A tyrosine on a loop, beside a run of helical residues rich in asparagine, marked the binding site on this ankyrin repeat protein from Meloidogyne incognita. The binder was an antibody Fv, with residues numbered sequentially along each chain. All structures and binding effects were model predictions, and experiments might show otherwise.

Target sequence: MDIFMASSIGNYALVEEYILNNNELVNYKNKKGWTPIMYSAQSGNMDVCKLLLDNGANPELTNDVGKNANDLAVYWGHPPFN

Starting heavy and light chains: VH: EVQLVESGGGLIQPGGSLRLSCAASGLTVRDNTISWVRQAPGKGLEWVSVIDNFGRIRYADSVKGRFTISRDNSKNTLYLQMNSLRAEDTAVYYCARLGLRDASWGQGTLVTVSS VL: DIQMTQSPSSLSASVGDRVTITCQASQDIHDHLNWYQQKPGKAPKLLIYDADSLQTGVPSRFSGSGSGTDFTFTISSLQPEDIATYYCQQSLQTSRTFGQGTRLEIK

Predicted starting complex, target first:
Amino acid sequence: MDIFMASSIGNYALVEEYILNNNELVNYKNKKGWTPIMYSAQSGNMDVCKLLLDNGANPELTNDVGKNANDLAVYWGHPPFN
Amino acid sequence: EVQLVESGGGLIQPGGSLRLSCAASGLTVRDNTISWVRQAPGKGLEWVSVIDNFGRIRYADSVKGRFTISRDNSKNTLYLQMNSLRAEDTAVYYCARLGLRDASWGQGTLVTVSS
Amino acid sequence: DIQMTQSPSSLSASVGDRVTITCQASQDIHDHLNWYQQKPGKAPKLLIYDADSLQTGVPSRFSGSGSGTDFTFTISSLQPEDIATYYCQQSLQTSRTFGQGTRLEIK
Repeated sequence: MDIFMASSIGNYALVEEYILNNNELVNYKNKKGWTPIMYSAQSGNMDVCKLLLDNGANPELTNDVGKNANDLAVYWGHPPFN
Repeated sequence: EVQLVESGGGLIQPGGSLRLSCAASGLTVRDNTISWVRQAPGKGLEWVSVIDNFGRIRYADSVKGRFTISRDNSKNTLYLQMNSLRAEDTAVYYCARLGLRDASWGQGTLVTVSS
Repeated sequence: DIQMTQSPSSLSASVGDRVTITCQASQDIHDHLNWYQQKPGKAPKLLIYDADSLQTGVPSRFSGSGSGTDFTFTISSLQPEDIATYYCQQSLQTSRTFGQGTRLEIK
């Protein structure tokens, strides 16, 4: 399970482990341009969103369709953060 | 353009100490994950140590307790303090920014540990 | 630390041959694998990142594939300038461990 899936399902402990072993992953974009915080925002896992933000996640980054983490949170019916 | 320039290598006896420096330009050492990587003559690349942009530090098992990575952000310089040197520490030592999708390497500095 | 096992340790091939080098990680590193080329007397050069993505300016005869623990690096048609040692390196962790290297020579 990679950091994107861990963020999507809200596995806080695994996301924290990845970040402690490599903080560069916090803003790493996969092939669709998604960052970990985009997945946690889409799924509404707000504790993971906070973890990622506290470790330097940039919620303004956009994926290949131009959506940022707040856009994804709102589209899927979750409160925006920031 | 990113430039990394290592210095401080030389000949040292076993049990001795040496400090390597890596002067950076074109990047800020505080904001980057920067590694020391060594290569023994005729051998492969060996990751030695890293400091990340949060100041988190990791060492290879072969150097734990003997080597200390540090940085001086005001001089934009990375250091490797090497203590209790052994013959197997003989290598060219590179300073490198090993990014997820890019890399910048210095030219390396030679450390020779010999009687 | 994640250990990287690279095979073969050395390889001789003719110009125009297809060359294949493999790398195995001691744990699942997903696609966080890079390939480097090092020519004698020079620092290593990044060729492939994220297992299969070609770095800017790298010839298209170079390619990579794989995910998880098993990765492959391929030169589709070997050129004289490809004489070098090739290394895999995991980028999942900041402890950027390398494979042992594959020394490539031309017959």

At the start, that tyrosine, target Y28, lay against heavy L100 and R101 and light H32 and D50. Light CDR3 ran along target N21 and N22, while light R96 and D52 formed salt bridges with target E24 and K31, respectively. Each round applied one or more swaps to the best design so far, the baseline.

In round 1, light D50W was computed to be strongly unfavorable. The CDR2 aspartate had rested against target Y28 and hydrogen-bonded to it. With tryptophan, no reliable binding pose emerged, so the new contacts could not be read. A bulky ring was probably a poor substitute for a small hydrogen-bond acceptor.

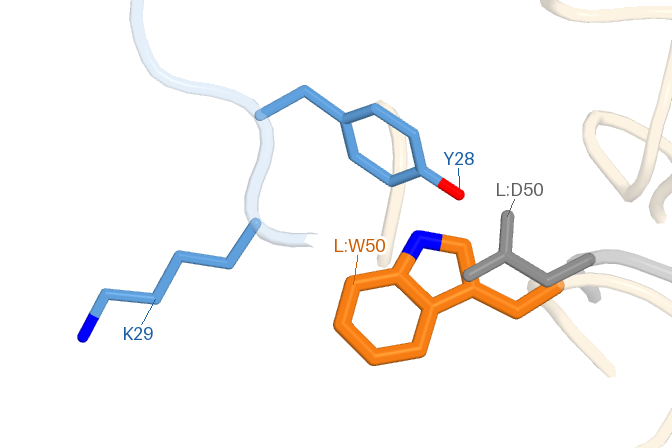
Light D50W near target Y28 and K29, with the old side chain in gray, the new one in orange and target residues in blue. Only one of the repeated predictions is pictured each time, with dashes for its possible hydrogen bonds; the discussion ignores those that don't recur across predictions.

Round 2 tested light H30T, which was computed to be unfavorable. The CDR1 histidine had covered target M1 and D2, whereas threonine reached only D2, suggesting that it was too short to span this patch.

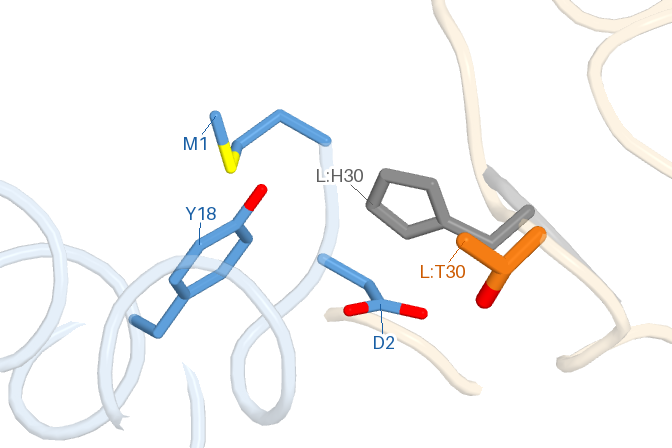
Light H30T with target M1, D2 and Y18.

Heavy T33S + light R96D, in round 3, was computed to be highly unfavorable. Both positions lost contact with target E24, which the threonine had touched and the arginine had held in a salt bridge. Heavy R97 paired with E24 instead, and light L92 lost its backbone hydrogen bond to target N22. Placing an acid near E24 was a plausible cause, although the swaps were not separated.

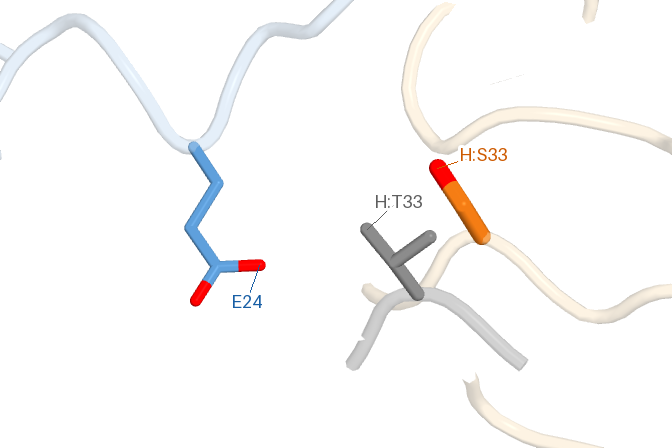
Heavy T33S beside target E24.

In round 4, light T94N was computed to be favorable and entered the baseline. This CDR3 position kept its backbone-to-backbone hydrogen bond with target N21 and its contact with N22, but gave up another hydrogen bond to the N21 backbone. Heavy R97 gained a salt bridge to target E24, so the benefit may have been indirect; the local contacts did not explain it.

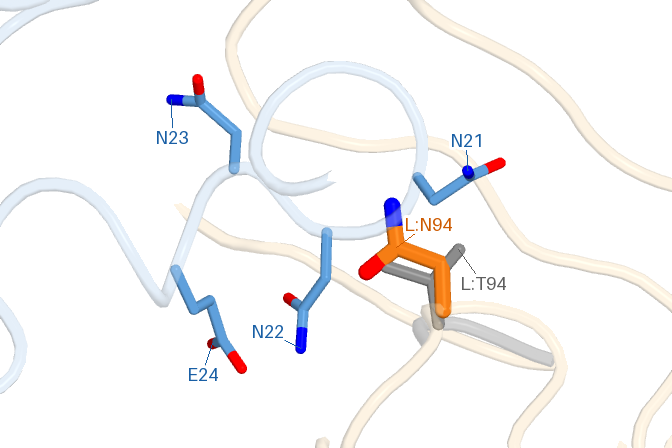
Light T94N alongside target N21 through E24.

Light D50L followed in round 5 and was computed to be unfavorable. Leucine still lay against target Y28 but could not hydrogen-bond to it. As with tryptophan, a hydrophobic side chain apparently could not replace the compact polar one.

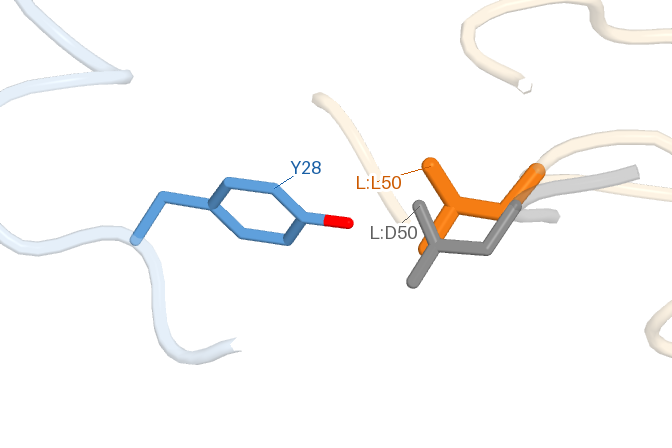
Light D50L next to target Y28.

Round 6 combined heavy R30S + light H30F, a pair computed to be favorable and carried forward. Heavy position 30, in CDR1, had no stable target contact with either residue. In the outgoing baseline, light H30 had touched target D2 and hydrogen-bonded to Y18; phenylalanine lost that bond but covered M1, D2 and Y18 together. Broader coverage by the ring was the likelier explanation, though neither swap was tested alone.

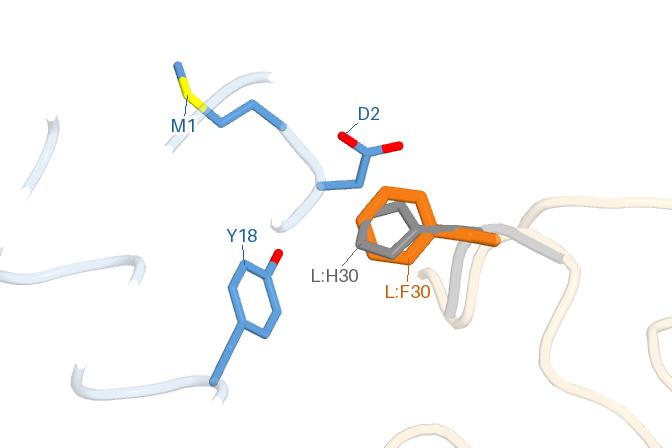
Light H30F with target M1, D2 and Y18.

For round 7, heavy R101K + light D31E was computed to be favorable, and both swaps joined the baseline. The lysine, in heavy CDR3, kept the contact with target Y28 and the hydrogen bond to the K29 backbone, but not arginine's hydrogen bond to Y28. In light CDR1, the aspartate had only grazed Y28, whereas the longer glutamate lay against it and supplied a hydrogen bond. Heavy L100 also gained contact with target L25, and light N94 with N21. The pair may have fitted better around the tyrosine.

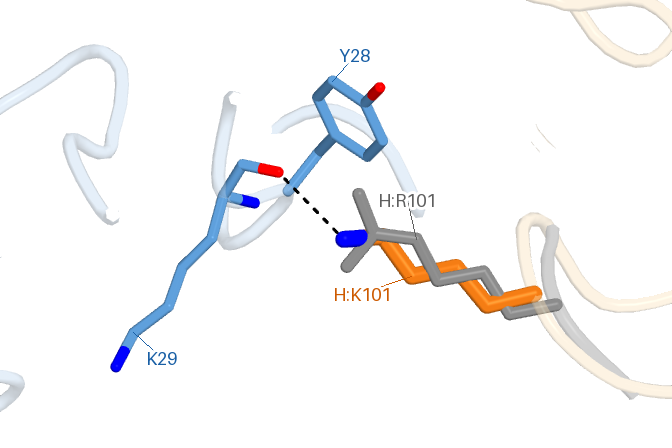
Heavy R101K near target Y28 and K29.

Round 8 introduced heavy L100R + light N94T, which was computed to be unfavorable. The CDR3 leucine had nestled against target E24, L25 and Y28, with a backbone hydrogen bond to E24. Arginine retained only the Y28 contact, and neighboring heavy K101 lost its own. Light T94 regained its extra hydrogen bond to the target N21 backbone. Poorer hydrophobic packing probably mattered, but reversing the round 4 swap could also have contributed.

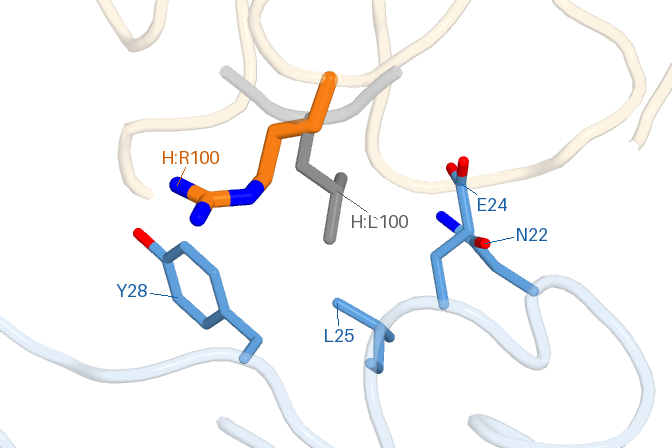
Heavy L100R among target E24, L25 and Y28.

The computed effect of heavy D52I + light N94P, in round 9, was strongly unfavorable. Proline lacks a backbone NH, and it lost both the backbone hydrogen bond with target N21 and the contact with N22. Heavy position 52, in CDR2, stayed marginal, brushing target L20 and N21 instead of N23, while nearby heavy F54 shifted from target N23 and N55 to L20. Either the broken backbone pairing or the CDR2 rearrangement could have been responsible.

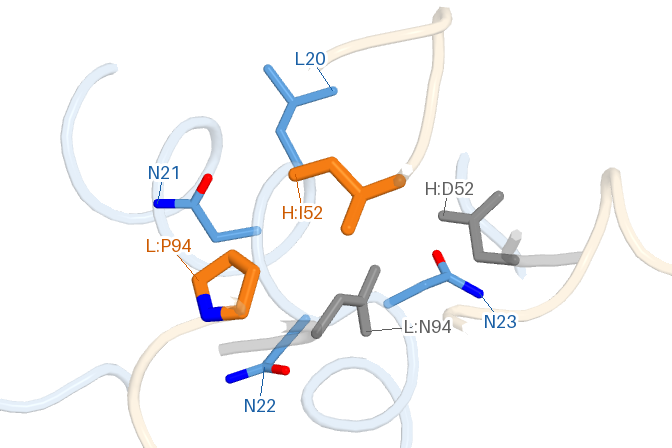
Light N94P + heavy D52I around target L20 through N23.

In round 10, light D50E + light S91Y was computed to be highly unfavorable. Both positions kept their contacts; the glutamate added a salt bridge to target K31, and the CDR3 tyrosine added packing and a hydrogen bond with target Y28. However, heavy L100 lost its hold on target L25 and its backbone bond to E24, and heavy R56 left target L20. The larger side chains may have crowded Y28 and displaced the heavy chain.

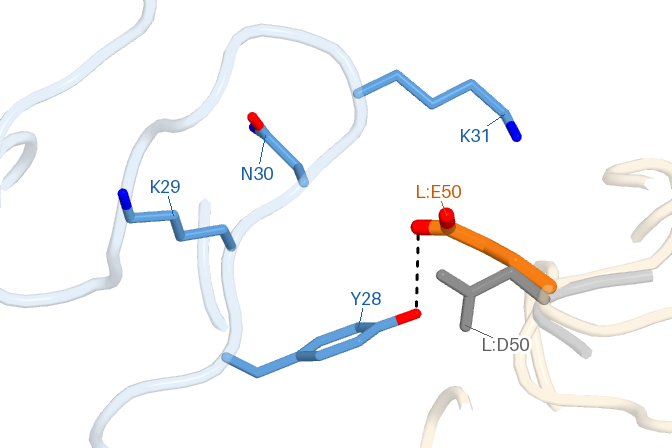
Light D50E near target Y28 and K31.

Light F30I + light S53P was computed to be unfavorable in round 11. Isoleucine touched target D2 and Y18 but missed M1, as threonine had, again suggesting that a ring suited this patch. The CDR2 proline lost serine's faint contact with target K31, and light E31 no longer rested against target Y28. Either swap could have contributed.

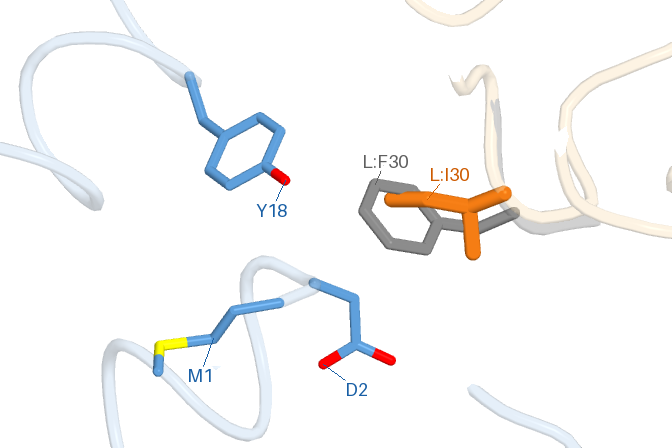
Light F30I with target M1, D2 and Y18.

Round 12 paired light E31F + light R96S and was computed to be unfavorable. Phenylalanine kept the contact with target Y28 but not the hydrogen bond, while serine lost the salt bridge to target E24. Heavy T33 and R97 engaged E24 instead, apparently without making up for the combined polar losses.

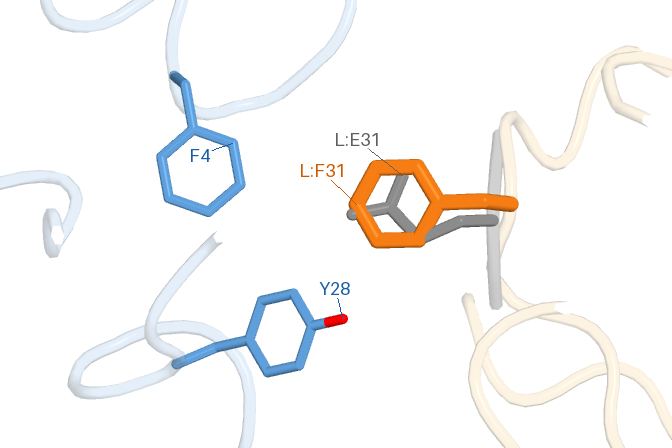
Light E31F near target F4 and Y28.

In round 13, heavy R56K was computed to be neutral, so the baseline stood. The CDR2 lysine preserved the contact with target L20 but dropped arginine's hydrogen bond to N55, which therefore seemed dispensable.

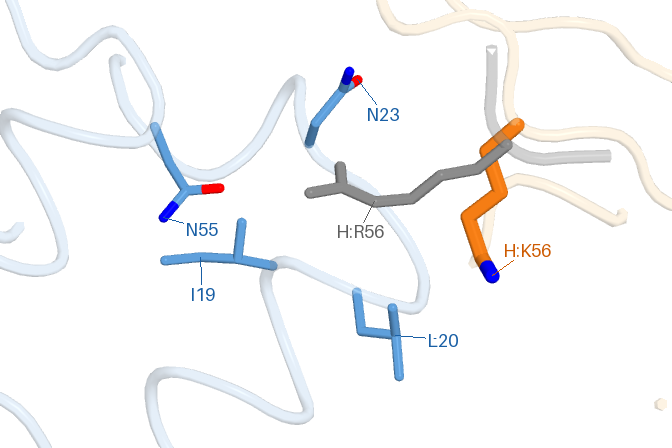
Heavy R56K near target L20 and N55.

Light F30Y + light H32F, in round 14, was likewise computed to make little difference and was not kept. The tyrosine still touched target M1 and D2, and it hydrogen-bonded to Y18 and the M1 backbone. At light position 32, also in CDR1, phenylalanine extended histidine's contact with target Y28 to L25. Both positions kept a ring, and the added contacts brought no evident net gain.

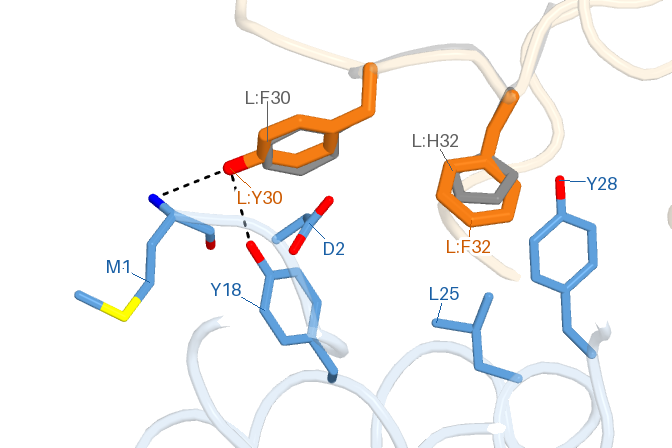
Light F30Y + light H32F with target M1, D2, Y18, L25 and Y28.

Round 15 tested heavy L98D, which was computed to be neutral and was not adopted. This CDR3 leucine had only skimmed target E24, and aspartate made no lasting contact, consistent with a peripheral position. Heavy L100 and K101 lost some contacts, perhaps offset by new hydrogen bonds from heavy T33 and R56 to target E24 and N23, respectively.

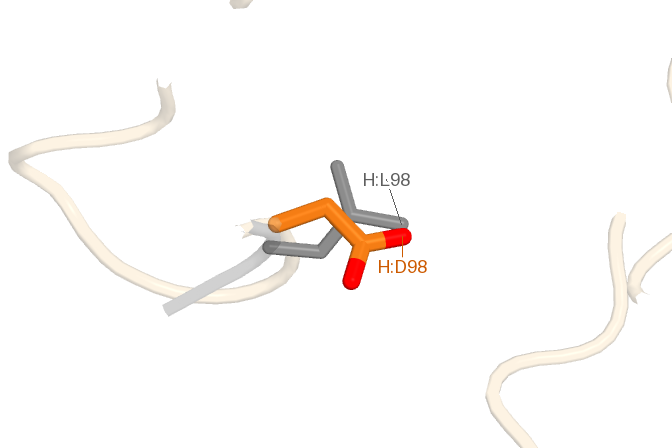
Heavy L98D, with no target residue close enough to be drawn.

The best design was the baseline from round 7, carrying heavy R30S + R101K and light H30F + D31E + T94N. It was computed to be far more favorable than the start, with a confidently predicted interface.

Final sequences: VH: EVQLVESGGGLIQPGGSLRLSCAASGLTVSDNTISWVRQAPGKGLEWVSVIDNFGRIRYADSVKGRFTISRDNSKNTLYLQMNSLRAEDTAVYYCARLGLKDASWGQGTLVTVSS VL: DIQMTQSPSSLSASVGDRVTITCQASQDIFEHLNWYQQKPGKAPKLLIYDADSLQTGVPSRFSGSGSGTDFTFTISSLQPEDIATYYCQQSLQNSRTFGQGTRLEIK

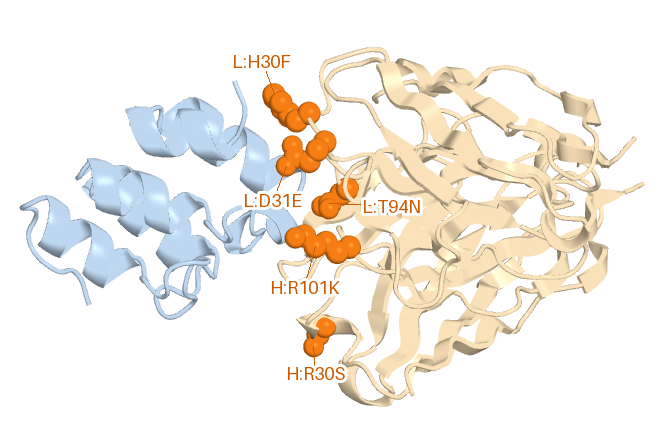
The final complex, with the target in pale blue, the binder in pale orange and side chains that differ from the start as orange spheres.

Overall, the predictions favored a close, partly polar fit around target Y28: aspartate at light 50, glutamate at light 31, a ring at light 32, and leucine and lysine at heavy 100 and 101. They also favored an aromatic residue at light 30 over target M1, D2 and Y18, asparagine at light 94 with its backbone paired to target N21, and arginine at light 96 opposite target E24. Several of these preferences rested on paired swaps and remained inferences. Heavy 56 and 98 appeared more tolerant. The changes to avoid, by these predictions, were hydrophobic residues at light 50, added bulk at light 50 and 91 together, branched non-aromatic residues at light 30, and probably proline at light 94 or loss of the positive charge at light 96.